Side-chain recognition between an antibody Fv and HPr

The target is the bacterial phosphocarrier protein HPr: MLERKITIQNKLGIHARPASLLAKEAIKFKSQCFVIKKGNKFNCKSIMSILSMGGKQGEEVSLEILGEDEREAFESLIALFESNFGE

The starting antibody Fv is: VH: EVQLVESGAEVKKPGSSVKVSCKASGDIFRFKAVSWVRQAPGQGLEWMGGIIPVVGTANYAQKFQGRVTITADESTSTAYMELSSLRSEDTAVYYCARVGLLIIKDNKVRYALDVWGQGTTVTVSS VL: QSALTQPASVSGSLGQSVTISCTGSSSDFGDDNSISWYQQHPGKAPNLMIYDTNRASGVSNRFSGSKSGNTASLTISGLQAEDEADYYCSSTKNITNAVFGGGTKLTVL

Modelled complex:
């Protein structure tokens, strides 16, 4: 399992576009991929789960990834967060 | 094993531009961030900026904002740093470095510059 | 602020221990900031030695890192002649952002 805390920097937070990008990338991996916010787990492979999380500018979340391809999945998903989903 | 090979030394006139390349070998480049760090003679290390090649998004140190452009070509595993409006104080060695994802206690991930290029000497003289 | 503070130089005798300090702001030493140490010999690229309290692959156990509050420390025990180099600390909060200390010249007497 790999874990890192991330601050959301997107001005509009994790709205439909970041959520779609995150889900589309997460689906490529066998690992379980979660974002943790205030102790609640949200499935990165589900756009609806990510949107239900909300995630506003300045909020802290944790990326948690577990599986056989967890390193590759982590590298790919952390790149989206650290690039602010291209925004 | 990843190696970073930078382009050769350059001699430039004030007011011109320089573009340094950094080619990665041995690993998939696309998800790994690349930083550019310079070192003027007798001086310390100075972070200039970084890029995530697969996304193409670059971030720059405030000091270099407007003069530096960092790009990447994922298909050739090559990152580029272009510095414009060169001055004599831009004489330095320019390093590229890979940002590694390193695991510490409790499965937490940390960032560090784990692979460095050999450095490119840029000399700016009249 | 953005710069990390290191002593300009430190010295130690062969076989002894030396400690190099690195002090920054609370934002440089946040819980998720990565604090790392680099060794640089003259004419060479820097080399990663320590990330937080962990040694990089292939680094001698004579090198150790610690941090407490807004200060990190690199300790080199059993000093050897080849330890004479410049040492830099760095703080990284985001994968495409970093700040360096001013560097410390280690002289082995």
């Amino acid at each position: 399992m790999l874990e890192r805390k991330i601050t959301i920097q997107n001005k509009l937070g994790i709205h439909a576009r970041p959520a779609s990008l995150l889900a589309k990338e997460a689906i490529k991996f066998k690992s379980q991929c979660f974002v943790i916010k205030k102790g609640n787990k949200f499935n990165c492979k589900s756009i609806m789960s990510i949107l239900s999380m909300g995630g506003k500018q300045g909020e802290e979340v944790s990326l948690e990834i577990l599986g056989e391809d967890e390193r590759e999945a982590f590298e790919s998903l952390i790149a989206l967060f650290e690039s602010n989903f291209g925004e | 094993e990843v190696q970073l090979v930078e382009s050769g030394a350059e001699v430039k006139k004030p007011g011109s531009s320089v573009k340094v390349s950094c080619k990665a070998s041995g690993d998939i480049f696309r998800f790994k961030a690349v930083s550019w760090v310079r070192q003027a003679p007798g001086q310390g290390l100075e972070w200039m900026g970084g890029i995530i090649p697969v996304v193409g998004t670059a971030n720059y140190a405030q000091k270099f904002q407007g003069r530096v452009t960092i790009t990447a070509d994922e298909s050739t595993s090559t990152a580029y740093m272009e510095l414009s409006s060169l001055r004599s104080e831009d004489t330095a060695v320019y390093y590229c470095a890979r940002v590694g994802l390193l695991i510490i206690k409790d499965n937490k991930v940390r960032y560090a510059l784990d692979v460095w290029g050999q450095g490119t000497t840029v000399t700016v003289s009249s | 602020q953005s710069a990390l503070t290191q002593p300009a130089s430190v010295s130690g005798s062969l076989g002894q221990s030396v400690t190099i300090s690195c002090t920054g702001s609370s934002s440089d030493f946040g819980d998720d900031n990565s604090i790392s140490w680099y060794q640089q010999h003259p004419g060479k690229a820097p080399n990663l030695m320590i990330y937080d309290t962990n040694r990089a692959s292939g680094v001698s156990n004579r090198f150790s890192g610690s941090k407490s509050g807004n200060t990190a420390s690199l300790t080199i025990s059993g000093l050897q002649a080849e330890d004479e180099a410049d040492y830099y600390c760095s703080s990284t909060k985001n994968i495409t952002n970093a700040v360096f200390g001013g560097g410390t010249k280690l002289t082995v007497l």

Numbering runs sequentially along each chain and follows no antibody scheme. All structures and binding outcomes here are computed predictions, and none has been measured.

The site on HPr joins an N-terminal strand, L2 to K5, with a helix that includes R71 to S83. Heavy-chain CDR3 forms backbone hydrogen bonds with the strand and reaches across to the helix, where heavy-chain CDR1 and CDR2 also lie. The light chain meets target R4, K5 and E82. Each design is compared with its parent, the best design up to that point.

The first design carries heavy-chain T57P, at a CDR2 threonine that grazes target S83 and G86. Predicted affinity decreases, and the substitution is dropped. No reliable pose emerges, though proline may restrict the loop backbone unfavorably.

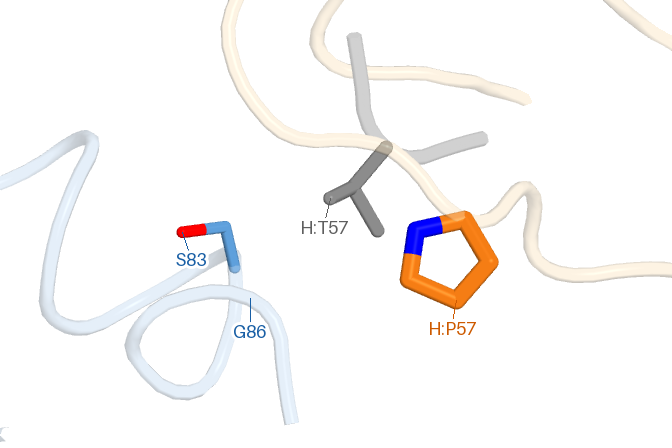
Heavy-chain T57P is shown with the old side chain in gray, the new one in orange, and target S83 and G86 in blue. These views use one predicted model apiece and draw its polar contacts as dashes; the description keeps to bonds found in a majority of the models.

Heavy-chain V55T changes a valine in the same loop that rests against target S83. The modelled interaction gets much stronger, and this design becomes the parent. Threonine keeps the packing, hydrogen-bonds to target S83 and reaches G86. Heavy-chain T57 also gains a hydrogen bond to the backbone of target S83. A hydroxyl on a side chain of valine's shape probably suits this polar end of the helix.

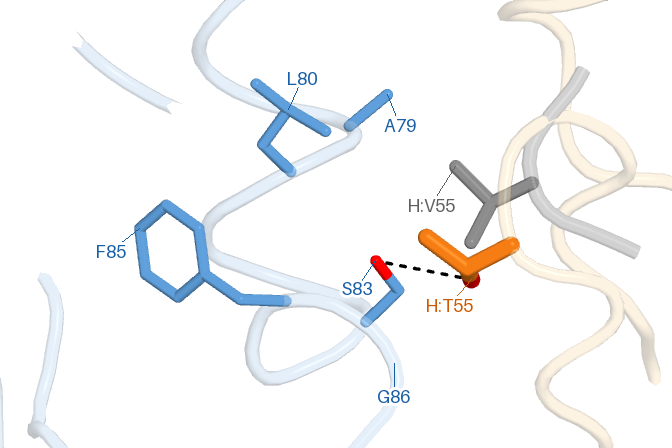
Heavy-chain V55T is shown with target A79, L80, S83, F85 and G86.

Heavy-chain D106G removes a CDR3 aspartate that only brushes target E3. The substitution is predicted to be neutral, and the parent stays. Glycine makes the same marginal contact, suggesting that the side chain contributes little here.

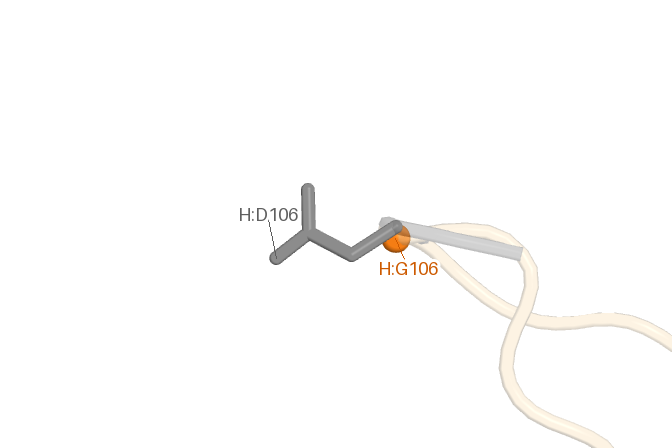
Heavy-chain D106G is shown with no target residue near enough to draw.

Heavy-chain N107Y replaces an asparagine that lies against target M1 and pairs with E3, backbone to backbone. The design is a poorer predicted binder and is set aside. Tyrosine retains both interactions, so the contacts do not explain the loss.

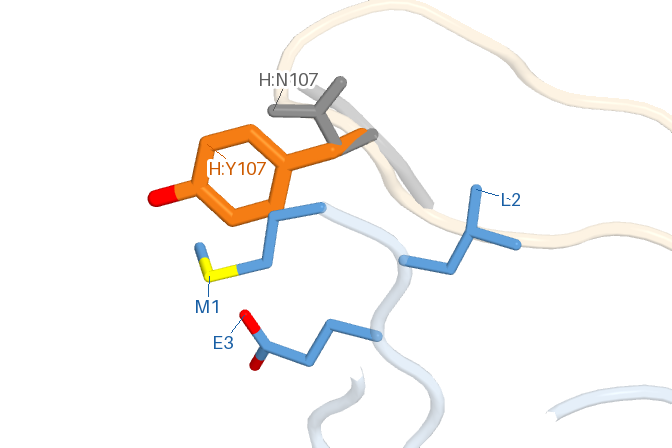
Heavy-chain N107Y is shown beside target M1, L2 and E3.

Light-chain I95E alters a CDR3 isoleucine packed against target E82. Predicted affinity decreases sharply, and the isoleucine stays. The complex cannot be modelled with confidence, but repulsion between neighboring carboxylates and lost nonpolar packing are plausible causes.

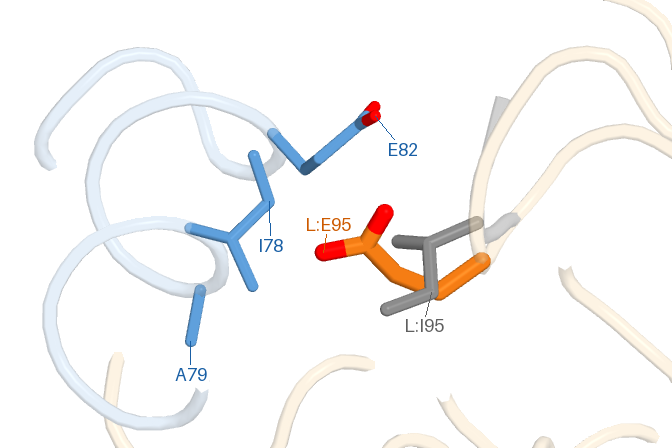
Light-chain I95E is laid onto the parent's pose beside target I78, A79 and E82.

Heavy-chain L101I exchanges a CDR3 leucine that contacts target E75 and makes a backbone hydrogen bond to R71. The modelled interaction gets much weaker, and leucine is kept. The pose shifts: isoleucine touches target E75 and I78, the bond to R71 disappears, and heavy-chain F31 loses packing. Since the two residues are isomers, the likely problem is shape, with isoleucine branching closer to the backbone.

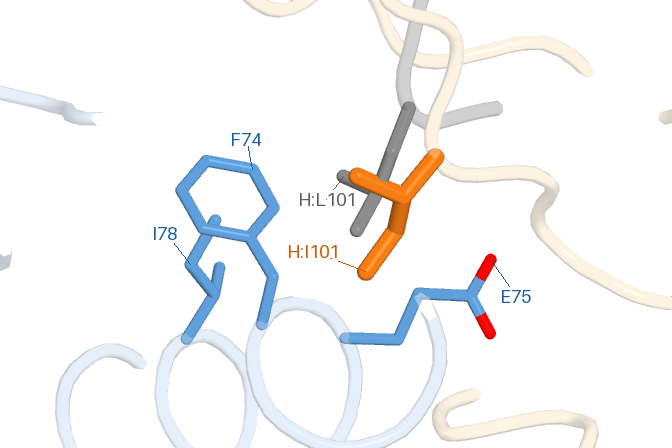
Heavy-chain L101I is shown with target F74, E75 and I78.

Light-chain I95K puts a positive charge in place of the isoleucine against target E82. It is predicted to be deleterious and is not retained. Lysine makes a backbone hydrogen bond to target E82 but no salt bridge, and the packing is lost, as is the bond from heavy-chain Y111 to target R4. A nearby opposite charge apparently does not make up for nonpolar contact.

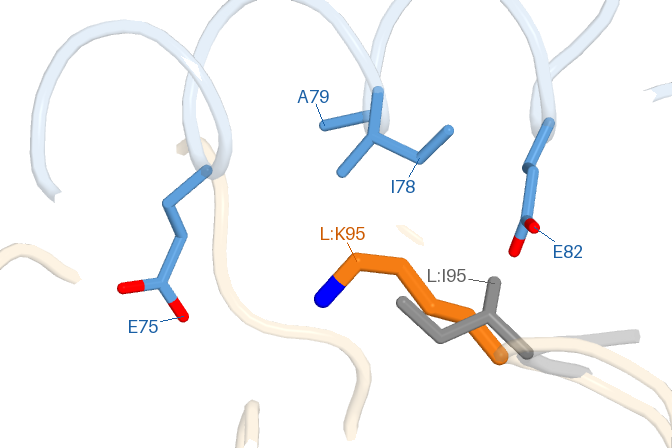
Light-chain I95K is shown with target E75, I78, A79 and E82.

Heavy-chain V54I + light-chain I95L changes a valine that skims target A79 and L80, together with the isoleucine against E82. Predicted affinity increases, and both substitutions pass into the parent. The new isoleucine only grazes target A79, while the leucine keeps the E82 packing and adds a backbone hydrogen bond to it. That may account for the gain, but neither substitution is tested alone.

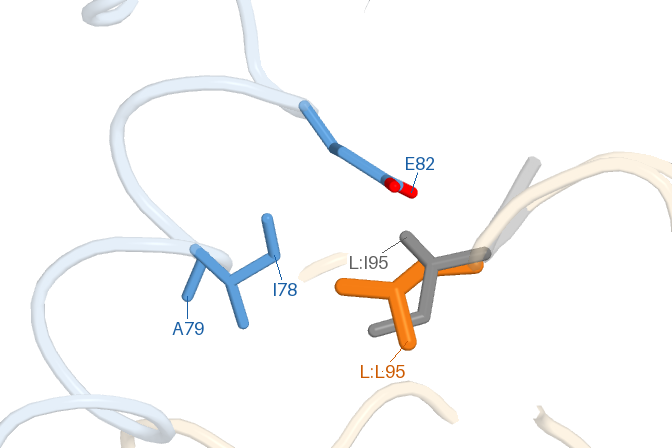
Light-chain I95L is shown with target I78, A79 and E82.

Heavy-chain F29S + N107Y replaces a CDR1 phenylalanine lacking any steady target contact and the asparagine beside target M1 and E3. The design is a better predicted binder and becomes the parent. Serine lightly touches target E72 and E75, and tyrosine preserves the asparagine's contacts. Heavy-chain R30 no longer sits near the like charge of target K28, although heavy-chain F31 loses packing on the helix. Because the tyrosine alone lowers predicted affinity in an earlier parent, a rearranged CDR1 is a plausible cause, but the gain belongs to the pair.

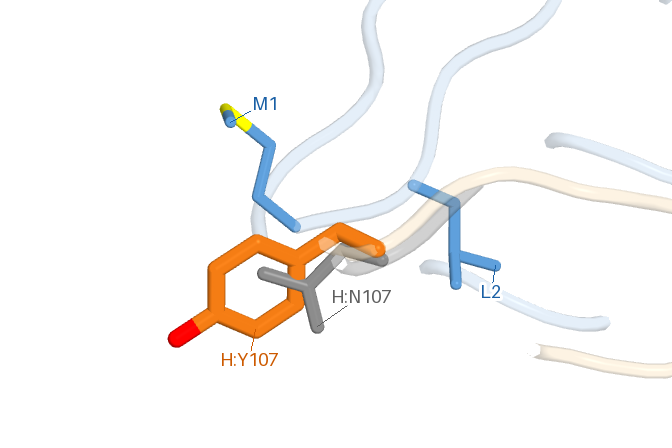
Heavy-chain N107Y is shown beside target M1 and L2.

Heavy-chain R110Q + light-chain L95Y changes an arginine near the like charge of target R4, and the leucine that now packs against target I78, A79 and E82. The modelled interaction gets far weaker, and neither is kept. There is no dependable pose to inspect. Tyrosine may crowd the helix, outweighing any relief of repulsion, but the two effects cannot be separated.

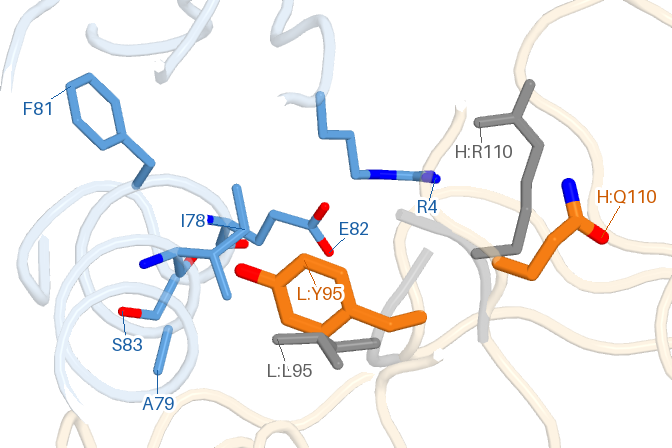
Heavy-chain R110Q + light-chain L95Y is laid onto the parent's pose near target R4, I78, A79 and E82.

Heavy-chain I28T + light-chain L95E alters an isoleucine with no consistent target contact and the same leucine on the helix. The pair is predicted to be strongly deleterious and is discarded. No pose is trustworthy, but glutamate is the likelier cause, given its similar effect alone at this position.

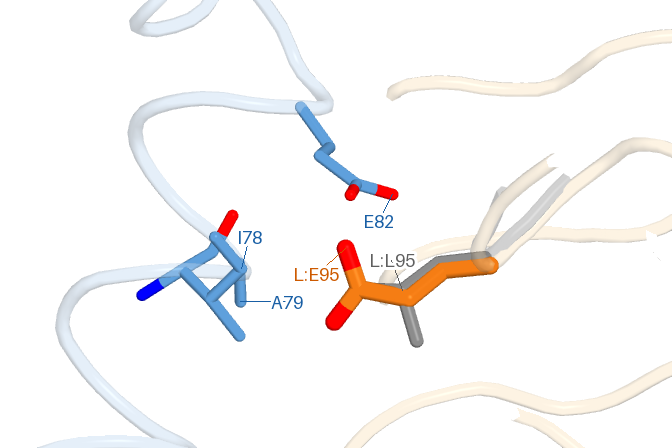
Light-chain L95E is laid onto the parent's pose beside target I78, A79 and E82.

Heavy-chain Y107N + light-chain L95N restores asparagine beside target M1 and E3 and places another where leucine meets target I78, A79 and E82. Predicted affinity decreases steeply, leaving the parent unchanged. The binding geometry is uncertain. Earlier parents accommodate heavy-chain N107, so suspicion falls on the loss of the nonpolar light-chain leucine, though this design does not isolate it.

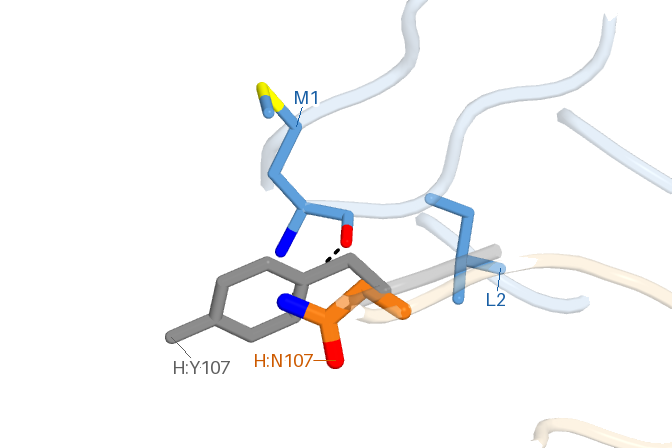
Heavy-chain Y107N is shown beside target M1 and L2.

Heavy-chain D106G recurs in the present parent, where the aspartate still only brushes target E3. This time the modelled interaction gets stronger, and glycine is carried forward. It scarcely touches target M1, but heavy-chain Y107 and V109 both gain packing against target E3. Glycine's flexibility may let the loop settle onto the strand. Its earlier neutral result suggests that this depends on the intervening substitutions, perhaps the adjacent tyrosine.

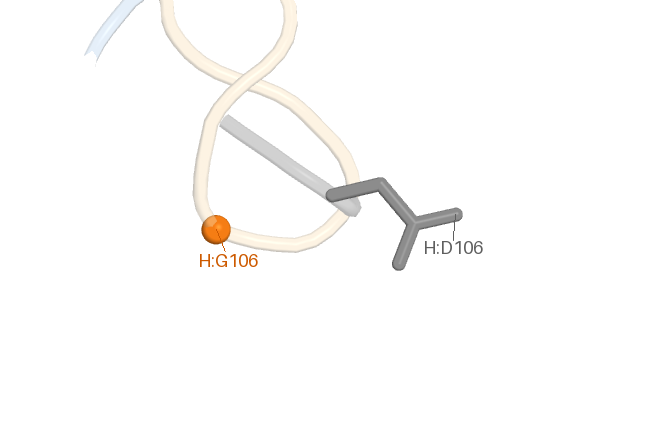
Heavy-chain D106G is shown with the old binder laid onto the new pose and no target residue near enough to draw.

Heavy-chain I103M replaces a CDR3 isoleucine resting on target L2. The result is a poorer predicted binder, and isoleucine remains. Methionine still reaches target L2, but heavy-chain Y107 and V109 lose packing on the strand. The more rigid, branched isoleucine may hold the loop in place better.

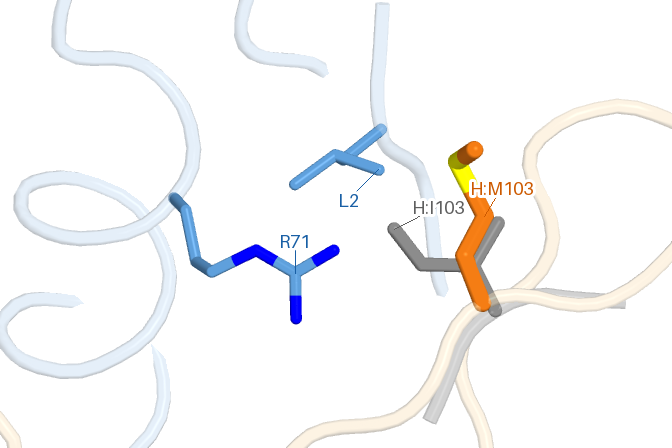
Heavy-chain I103M is shown with target L2 and R71.

Heavy-chain L101Q + V109I changes the leucine at target R71, F74 and E75 and a valine that contacts target L2, E3, R4 and F74. Predicted affinity decreases greatly, and the parent stands. Glutamine keeps the bond to target R71 but loses F74, while isoleucine loses packing on E3 and R4 and the backbone pairing with E3. Added polarity at one position and added bulk at the other could each contribute.

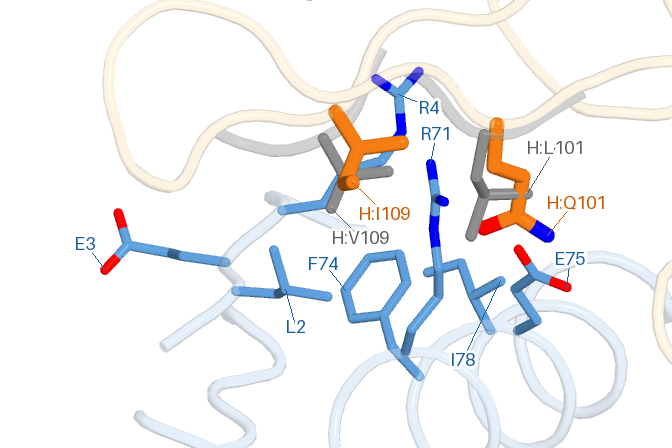
Heavy-chain L101Q + V109I is shown with target L2, E3, R4, R71, F74, E75 and I78.

Light-chain L95H replaces the leucine that lies against target I78 and E82 and makes a backbone hydrogen bond to the latter. The substitution is predicted to be highly deleterious and is not adopted. No reliable complex is obtained, but a polar, flat ring is probably a poor match for a spot that accommodates aliphatic side chains.

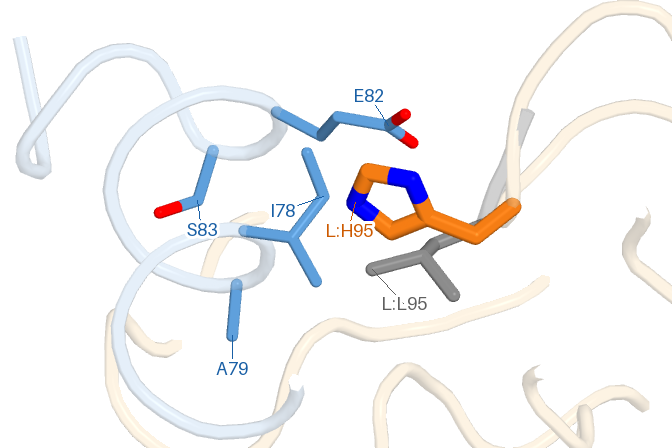
Light-chain L95H is laid onto the parent's pose beside target I78, A79, E82 and S83.

The best design overall combines heavy-chain F29S + V54I + V55T + D106G + N107Y with light-chain I95L. It is a far better predicted binder than the starting Fv, and its interface is modelled with confidence.

Its sequence is: VH: EVQLVESGAEVKKPGSSVKVSCKASGDISRFKAVSWVRQAPGQGLEWMGGIIPITGTANYAQKFQGRVTITADESTSTAYMELSSLRSEDTAVYYCARVGLLIIKGYKVRYALDVWGQGTTVTVSS VL: QSALTQPASVSGSLGQSVTISCTGSSSDFGDDNSISWYQQHPGKAPNLMIYDTNRASGVSNRFSGSKSGNTASLTISGLQAEDEADYYCSSTKNLTNAVFGGGTKLTVL

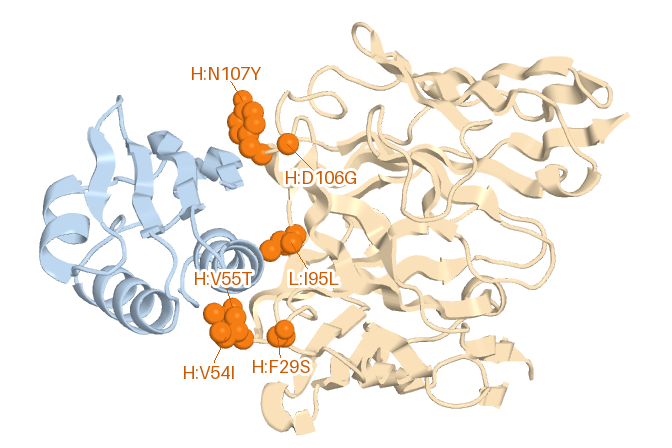
The whole final complex is shown with HPr in pale blue, the Fv in pale orange, and the side chains that differ from the start as orange spheres.

The predictions favor a binder that holds both the strand and the helix of HPr. Along the strand, heavy-chain residues 107 and 109 pair with the backbone of target E3, and heavy-chain I103 covers target L2. Heavy-chain L101 and V109 meet target F74, while heavy-chain Y111, which is never varied, links target R4 and E82. At the end of the helix, a small hydroxyl-bearing side chain, heavy-chain T55, is favored for its hydrogen bond to target S83. Light-chain position 95 does best with leucine or isoleucine against target E82, despite that residue's charge. Heavy-chain G106 and Y107 are favored only in combination with other substitutions, and heavy-chain S29 and I54 are never assessed alone.

The predictions disfavor charged, polar or aromatic residues at light-chain position 95, most directly glutamate, lysine and histidine, and also proline at heavy-chain position 57. They likewise argue against reshaping the nonpolar contacts of heavy-chain CDR3, where even the conservative L101I and I103M lower predicted affinity.